Changing a minibinder against an archaeal small nuclear ribonucleoprotein

The target is a small nuclear ribonucleoprotein from Archaea: MTFMDEYKPFDMIHKSLNKTVVIALKDGRFLKGRLIGYDTELNLSMDNAEIFNDEMKKKLGVVVIRKNNVISFTPGDTL

The starting binder is: MSLFEKLEALNPDGQLFILSHKNYDIFFGRDLEDGEYFAFIARNSDDDEPNPPLAEFESKDKLEVINKIVEFLEQ

The two are predicted to dock like this:
Amino acid sequence: MTFMDEYKPFDMIHKSLNKTVVIALKDGRFLKGRLIGYDTELNLSMDNAEIFNDEMKKKLGVVVIRKNNVISFTPGDTL
Amino acid sequence: MSLFEKLEALNPDGQLFILSHKNYDIFFGRDLEDGEYFAFIARNSDDDEPNPPLAEFESKDKLEVINKIVEFLEQ
């Protein structure tokens, strides 16, 4: 990722604060919840979080996700 | 601190923990719907390639889940 590409993720993530987002994880599961924070390392925190795939769903509460666990970030509620 | 001691010290009621141990990520939590403790084990990687889960554990007994994590990872 180039220097310019780092600033694009921050802007998209910042605009999603306090909104429901969906994060695709490297293990083939998804996290859905309200984005409540992020830091300069692109660690994300969410509340009202659920982890799920086609076969399972678990309600979790709060989660902190590091960028190395993430494949994609979907702003807004599409689920 | 041993892996067992790290996991035992965590309280996943209302929070999912994601820990790194060697080449693995450990997801450790409790499902708020049925109260079962659970874990997912995945290989960690710095690239964007998908890493399917290697193991999954669930139990109403927190220590049973922790013991299964330790047995799987510290062979």
């Amino acid at each position: 990722m180039t220097f310019m590409d780092e600033y694009k993720p921050f802007d998209m993530i910042h605009k999603s604060l306090n909104k429901t987002v969906v994060i695709a994880l490297k293990d083939g599961r998804f996290l859905k919840g309200r984005l409540i924070g992020y830091d300069t390392e692109l660690n994300l925190s969410m509340d009202n979080a659920e982890i799920f795939n086609d076969e399972m769903k678990k309600k979790l509460g709060v989660v902190v996700i590091r960028k190395n666990n993430v494949i994609s970030f979907t702003p807004g509620d599409t689920l | 601190m041993s892996l067992f001691e790290k996991l035992e010290a965590l309280n996943p009621d209302g929070q999912l923990f994601i820990l790194s141990h060697k080449n693995y990520d450990i997801f450790f939590g409790r499902d708020l719907e049925d109260g079962e403790y659970f874990a997912f084990i995945a290989r960690n990687s710095d690239d964007d390639e998908p890493n399917p889960p290697l193991a999954e554990f669930e139990s109403k007994d927190k220590l049973e889940v922790i013991n299964k994590i330790v047995e799987f990872l510290e062979q």

Every structure and every shift in binding described here is computed, not measured.

The G14→A + L16→A + F38→Y variant is predicted to engage the target far less strongly than its parent, the starting binder. In the parent, loop residues G14 and L16 form backbone hydrogen bonds with target V62, L16 rests against target L60 and V63, and F38 covers target K58 and L60. The variant has no reliable placement, perhaps partly because alanine cannot fill the leucine's space.

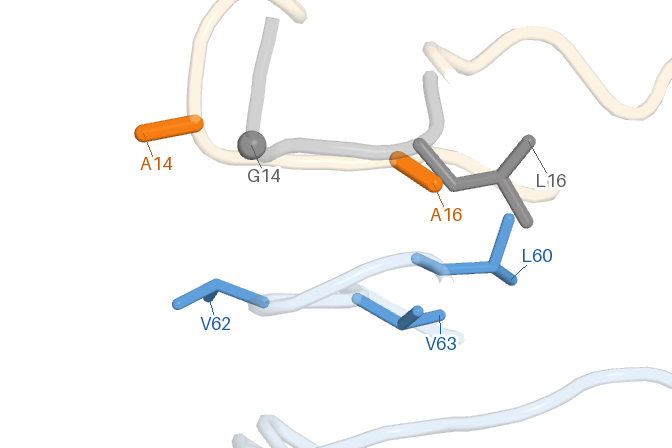
L16→A and G14→A beside target L60, V62 and V63, with old side chains gray, new ones orange and target residues blue. Only one of the repeated predictions is pictured each time, with dashes for its possible hydrogen bonds; the discussion ignores those that don't recur across predictions.

For L16→N + S45→R, predicted binding is greatly diminished, and no dependable complex emerges. Asparagine puts a polar amide where leucine met the hydrophobic target residues L60 and V63, a plausible cost. Arginine may also disturb the binder loop where S45 makes a backbone hydrogen bond to target K26.

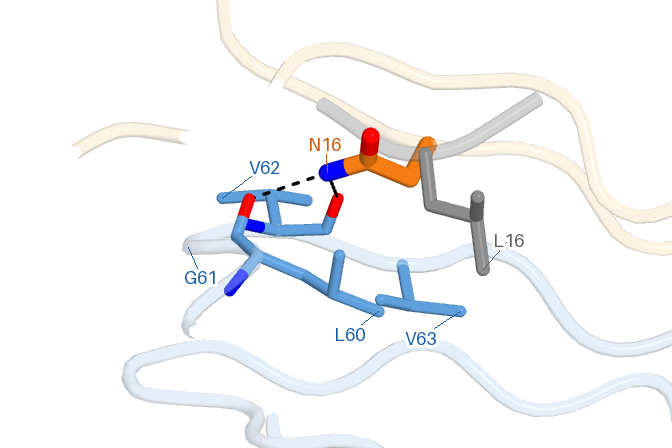
L16→N beside target L60, G61, V62 and V63.

With D13→N + G14→A + F40→Y, the binder is expected to bind less avidly. Its residue 13 has no stable contact in either form. The parent's F40, on a strand, lies against target R29, I51, M56 and K58, but the variant docks differently, with Y40 on target Y7, P9 and F10, and A14 on target T78.

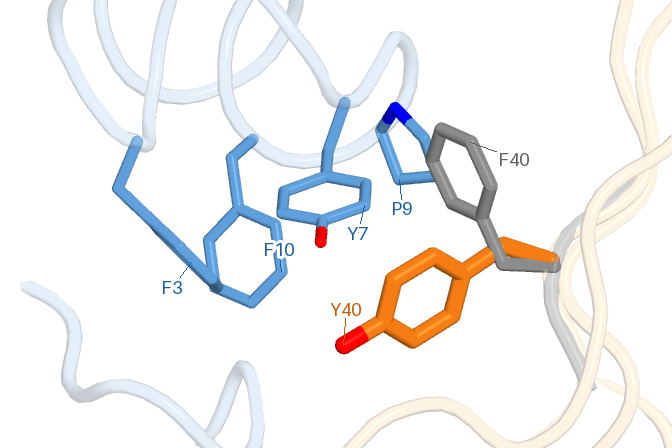
F40→Y near target F3, Y7, P9 and F10, with the parent overlaid on the variant's pose.

As I read the prediction, E33→Y + F38→H is a loss for binding. Tyrosine cannot keep E33's salt bridge to target K59, and histidine offers target L60 less hydrophobic surface than phenylalanine. The binder relocates, leaving Y33 without a steady partner and H38 against target K8.

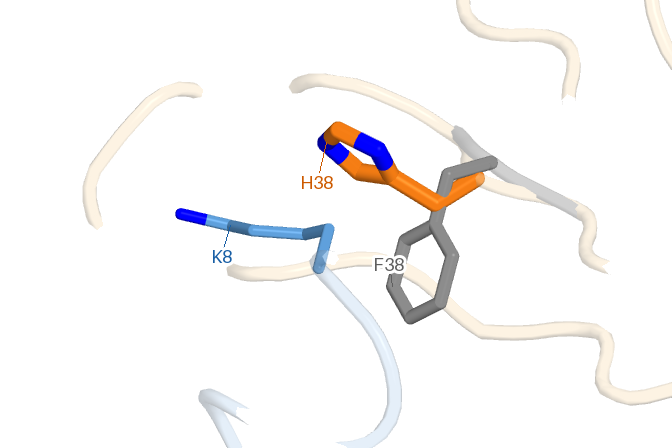
F38→H near target K8, with the parent overlaid on the variant's pose.

The G14→L + L32→Q variant is modelled as engaging the target less strongly than the parent. Binder G14 and L32 originally hold the backbone of a target strand at V62 and K59. In the altered pose, both replacements lie by target T78, glutamine only grazing it. Glycine may allow a loop shape that leucine resists.

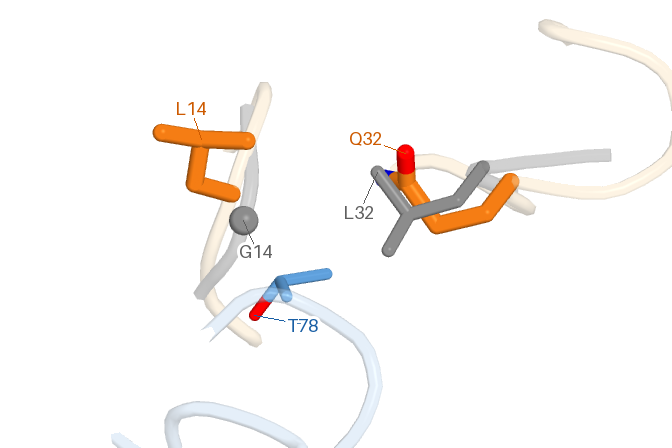
G14→L and L32→Q near target T78, with the parent overlaid on the variant's pose.

For L32→E + F38→W, computed binding is diminished. Both original side chains lean on target L60, a hydrophobic spot that may suit neither a charge nor a larger ring. The binder shifts so that W38 meets target K8 and P9, while E32 brushes target T78.

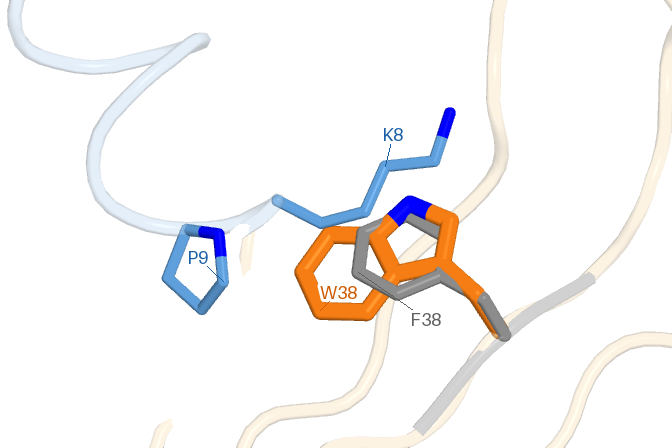
F38→W near target K8 and P9, with the parent overlaid on the variant's pose.

With G14→A + D31→W, the binder is expected to bind far less avidly. The parent's D31 sits against target K58 and hydrogen-bonds to the backbone of target K59. Bulky tryptophan cannot accept a hydrogen bond as aspartate does, which may help explain why the variant finds no convincing position.

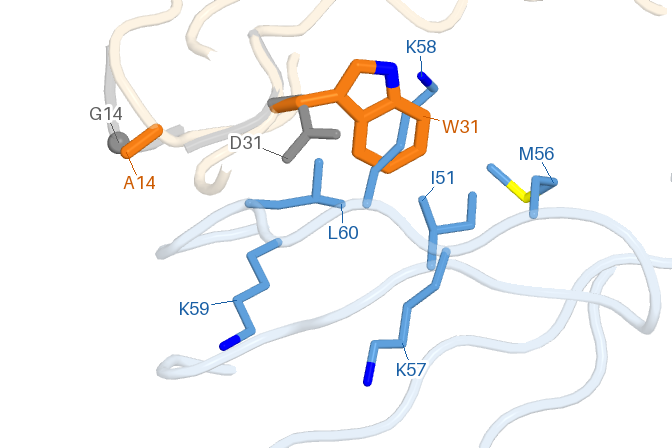
D31→W and G14→A overlaid on the parent's pose, with target I51 and M56 through L60.

I read Q15→Y + S20→A + E49→I as making little difference to predicted binding, so the parent stays. Binder Y15 keeps the backbone hydrogen bond to target L60 and adds packing against target V62. Binder A20 skims target R66 as serine did, and I49 gives up a faint touch on target K26. A bond between backbones can survive a very different side chain.

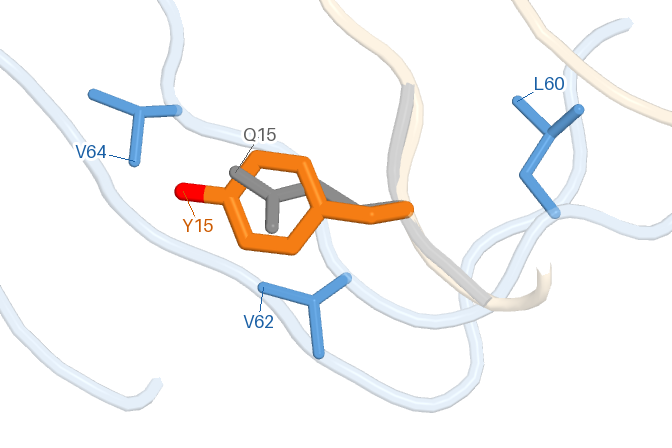
Q15→Y beside target L60, V62 and V64.

The L16→K + D31→W + D47→Q variant is predicted to engage far less strongly than the parent, and its placement is uncertain. Lysine brings charge to the hydrophobic contact with target L60 and V63, while tryptophan removes the aspartate beside target K58. Binder D47 bonds to target K26 through its backbone, so that change may matter less.

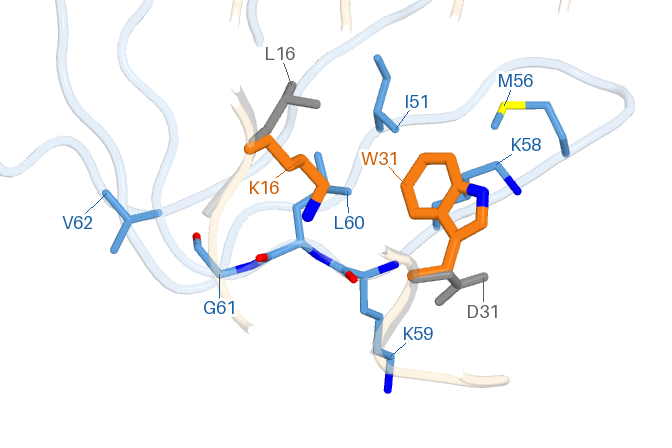
L16→K and D31→W overlaid on the parent's pose, with target I51, M56 and K58 through V62.

For R30→N + E58→D, modelled binding is diminished. Binder R30 only grazes target K59 and L60, but binder E58 forms a salt bridge with target K58, which the shorter aspartate may struggle to reach. The variant settles elsewhere, N30 lightly touching target M12 and D58 target K8.

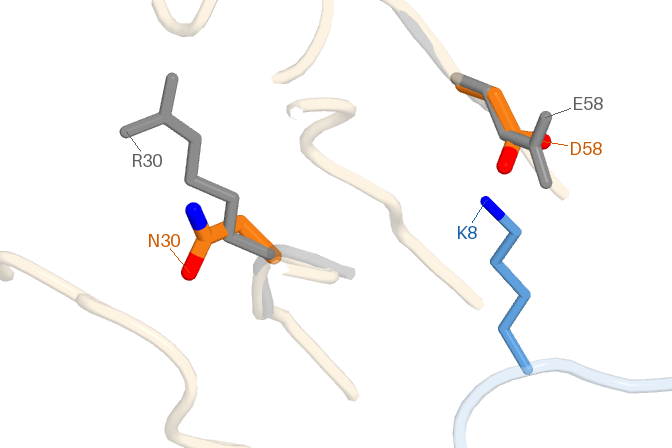
R30→N and E58→D with target K8, the parent overlaid on the variant's pose.

With L32→I + E56→M, the binder is expected to bind far less avidly. Methionine cannot replace E56's salt bridge to target R29, and isoleucine branches closer to the backbone than leucine, possibly upsetting the fit against target K59 and L60. No trustworthy pose is available to test either idea.

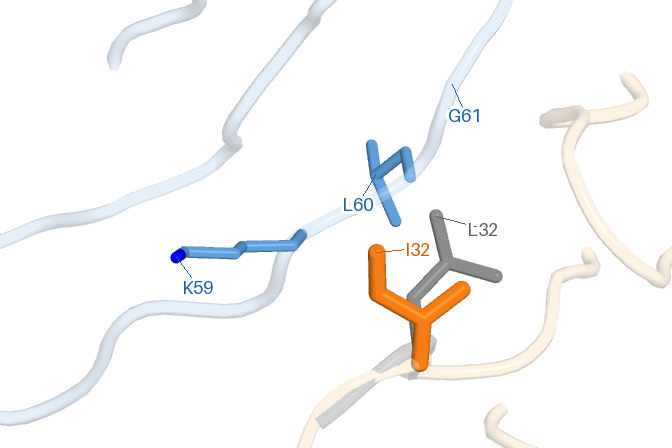
L32→I overlaid on the parent's pose, beside target K59, L60 and G61.

To my eye, P52→E + P53→K is a large predicted loss for binding. Both binder prolines lie by target D27, P52 only marginally, and without them the binder has no well-defined placement. Proline restricts backbone motion, so replacing two may loosen the neighboring bond between binder N51 and target K26.

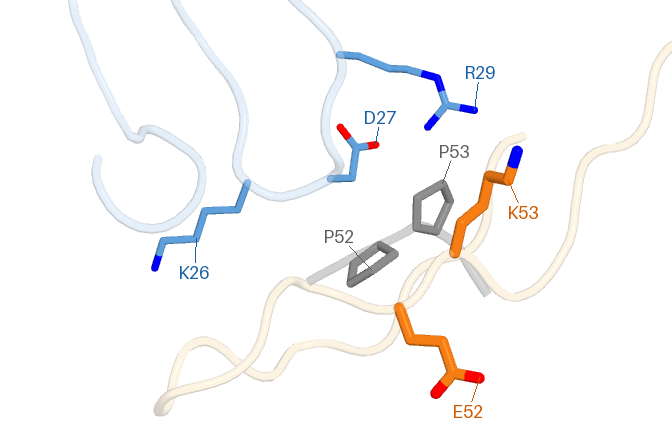
P53→K and P52→E beside target K26, D27 and R29.

The G14→P + F27→Y + F40→W variant is computed to engage far less strongly than the parent, with no credible docking. Proline lacks a backbone NH and could disrupt the pairing with target V62, while tryptophan may crowd the patch around target R29 and I51. Binder F27 has only glancing contact with target L25 and D27 to lose.

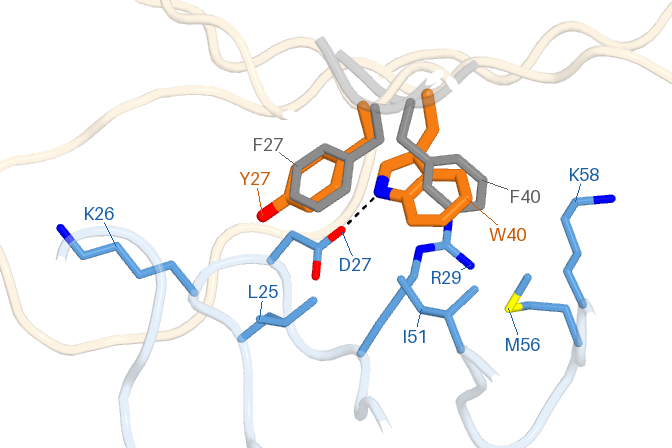
F40→W and F27→Y among target L25, D27, R29, I51, M56 and K58.

For Q15→M + L16→V + N51→Y, predicted binding is sharply diminished, and the complex is poorly defined. The original residues pair with the target backbone at L60, V62 and K26, respectively. Such bonds could survive in principle, so valine's shorter reach toward target L60 and V63 is one suspect.

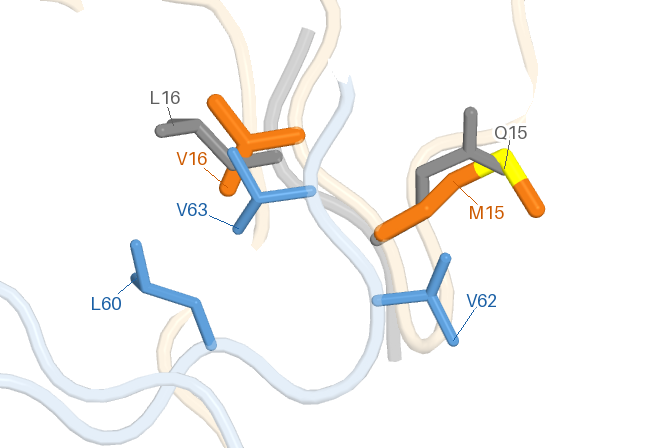
L16→V and Q15→M beside target L60, V62 and V63.

With A42→G + S45→T, the binder is expected to bind more avidly, and this variant becomes the parent. Binder T45 keeps the backbone hydrogen bond to target K26, G42 drops a slight contact with target D27, and Q15 now packs against target V62. A subtle reseating may be responsible, though the contacts do not reveal which change helps.

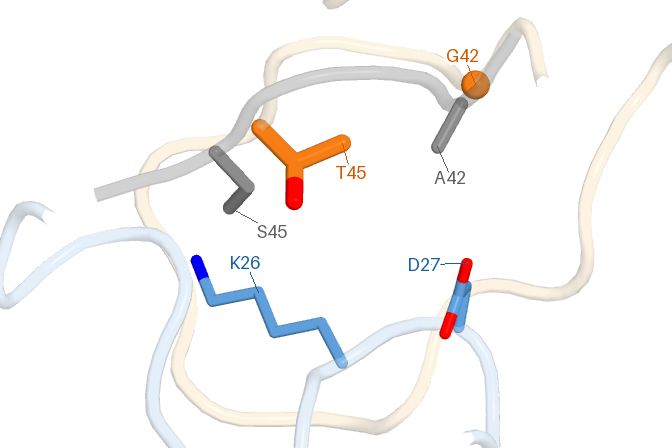
S45→T and A42→G beside target K26 and D27.

As I see it, D31→Q + E33→Y is a predicted loss against this new parent. It removes the acidic side chains facing target K58 and K59, probably weakening the attraction to those lysines. The binder moves, with both replacements only brushing the region around target K8 and D11.

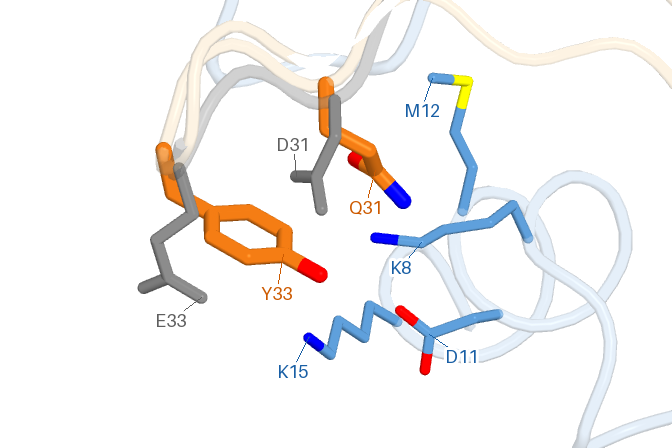
D31→Q and E33→Y near target K8, D11, M12 and K15, with the parent overlaid on the variant's pose.

The F40→I + D48→N + P53→A variant is predicted to engage more strongly than the parent, and is carried forward. Where binder D48 hardly reached target K26 and I71, N48 hydrogen-bonds to the target backbone at K67 and V70, and binder T45 gains a backbone bond to target N68. Unlike aspartate, asparagine has a side chain that can donate hydrogen bonds. That may outweigh the losses: I40 retains target R29 but not I51 or K58, A53 only skims target D27 and R29, and binder E33 loses its salt bridge.

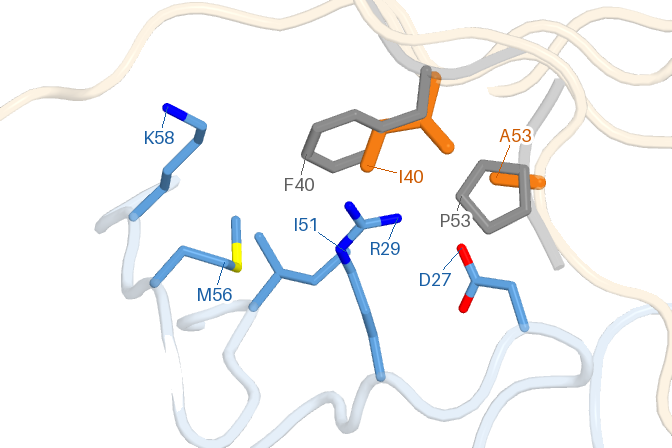
F40→I and P53→A among target D27, R29, I51, M56 and K58.

For L16→M + E33→D, computed binding is enhanced, and both changes join the parent. Long, flexible and hydrophobic, methionine preserves the packing on target L60 and V63 and the backbone bond to target V62. Binder D33 rests against target K59, which E33 had come to touch only lightly, and binder I18 gains contact with target N69. Either change could underlie the gain.

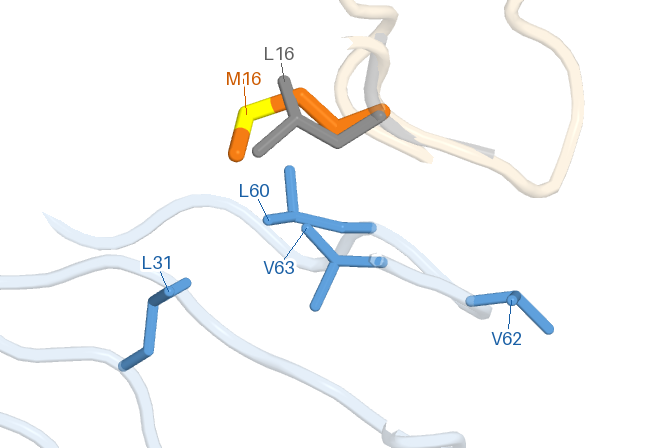
L16→M beside target L31, L60, V62 and V63.

With D25→Y + D33→E, the binder is expected to bind less avidly, so the parent is kept. Glutamate restores the salt bridge to target K59, and binder F27 gains packing on target L25 and I51. However, Y25 loses aspartate's hydrogen bond to target N69, while binder I18 and T45 lose their holds on target N69 and N68. The grip on this target helix seems worth more than the recovered salt bridge.

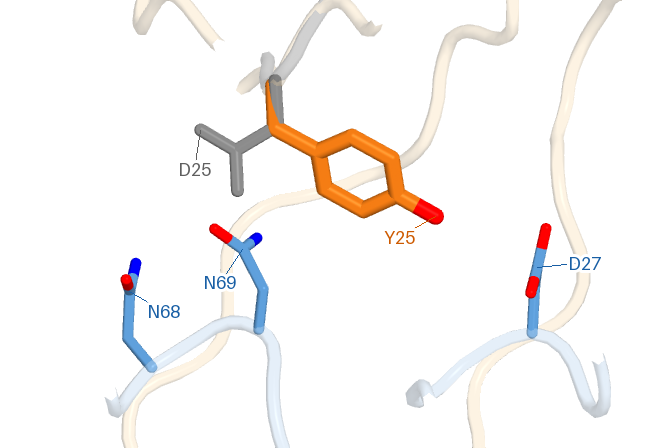
D25→Y beside target D27, N68 and N69.

The best design carries L16→M + E33→D + F40→I + A42→G + S45→T + D48→N + P53→A and is predicted to bind far better than the starting binder. Its sequence is: MSLFEKLEALNPDGQMFILSHKNYDIFFGRDLDDGEYFAIIGRNTDDNEPNPALAEFESKDKLEVINKIVEFLEQ

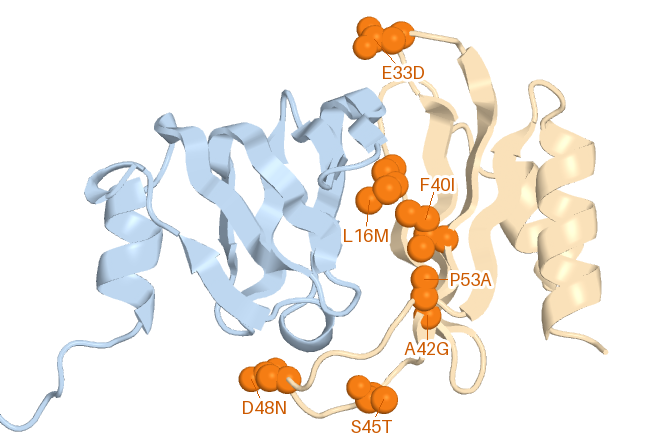
The final complex, with the target pale blue, the binder pale orange and side chains that differ from the start as orange spheres.

The predictions favor a binder whose residues 14 to 16 and 32 pair with the target backbone at K59, L60 and V62. They favor glycine at binder position 14, methionine or leucine at 16, and L32 and F38 to cover target L60. Around this hydrophobic center, they favor acidic binder residues at 31, 33, 56 and 58, facing target K58, K59 and R29, although a salt bridge from 33 appears dispensable. At binder position 40, isoleucine serves despite making less contact than phenylalanine.

Near target K26 and the helix from K67 to N69, the predictions favor hydrogen bonding from binder D25, N44 and T45 and the backbones of D47 and N51, supported by packing from I18. Binder N48 belongs to an improved variant, though its bonds are not among the final design's main contacts.

Because the changes always come in groups, each preference remains an inference. With that caution, the predictions favor avoiding short, polar or charged residues at binder position 16, replacement of G14 or F38, larger rings at 40, removal of the acidic side chains facing the target's basic patch, and exchange of both P52 and P53 for charged residues.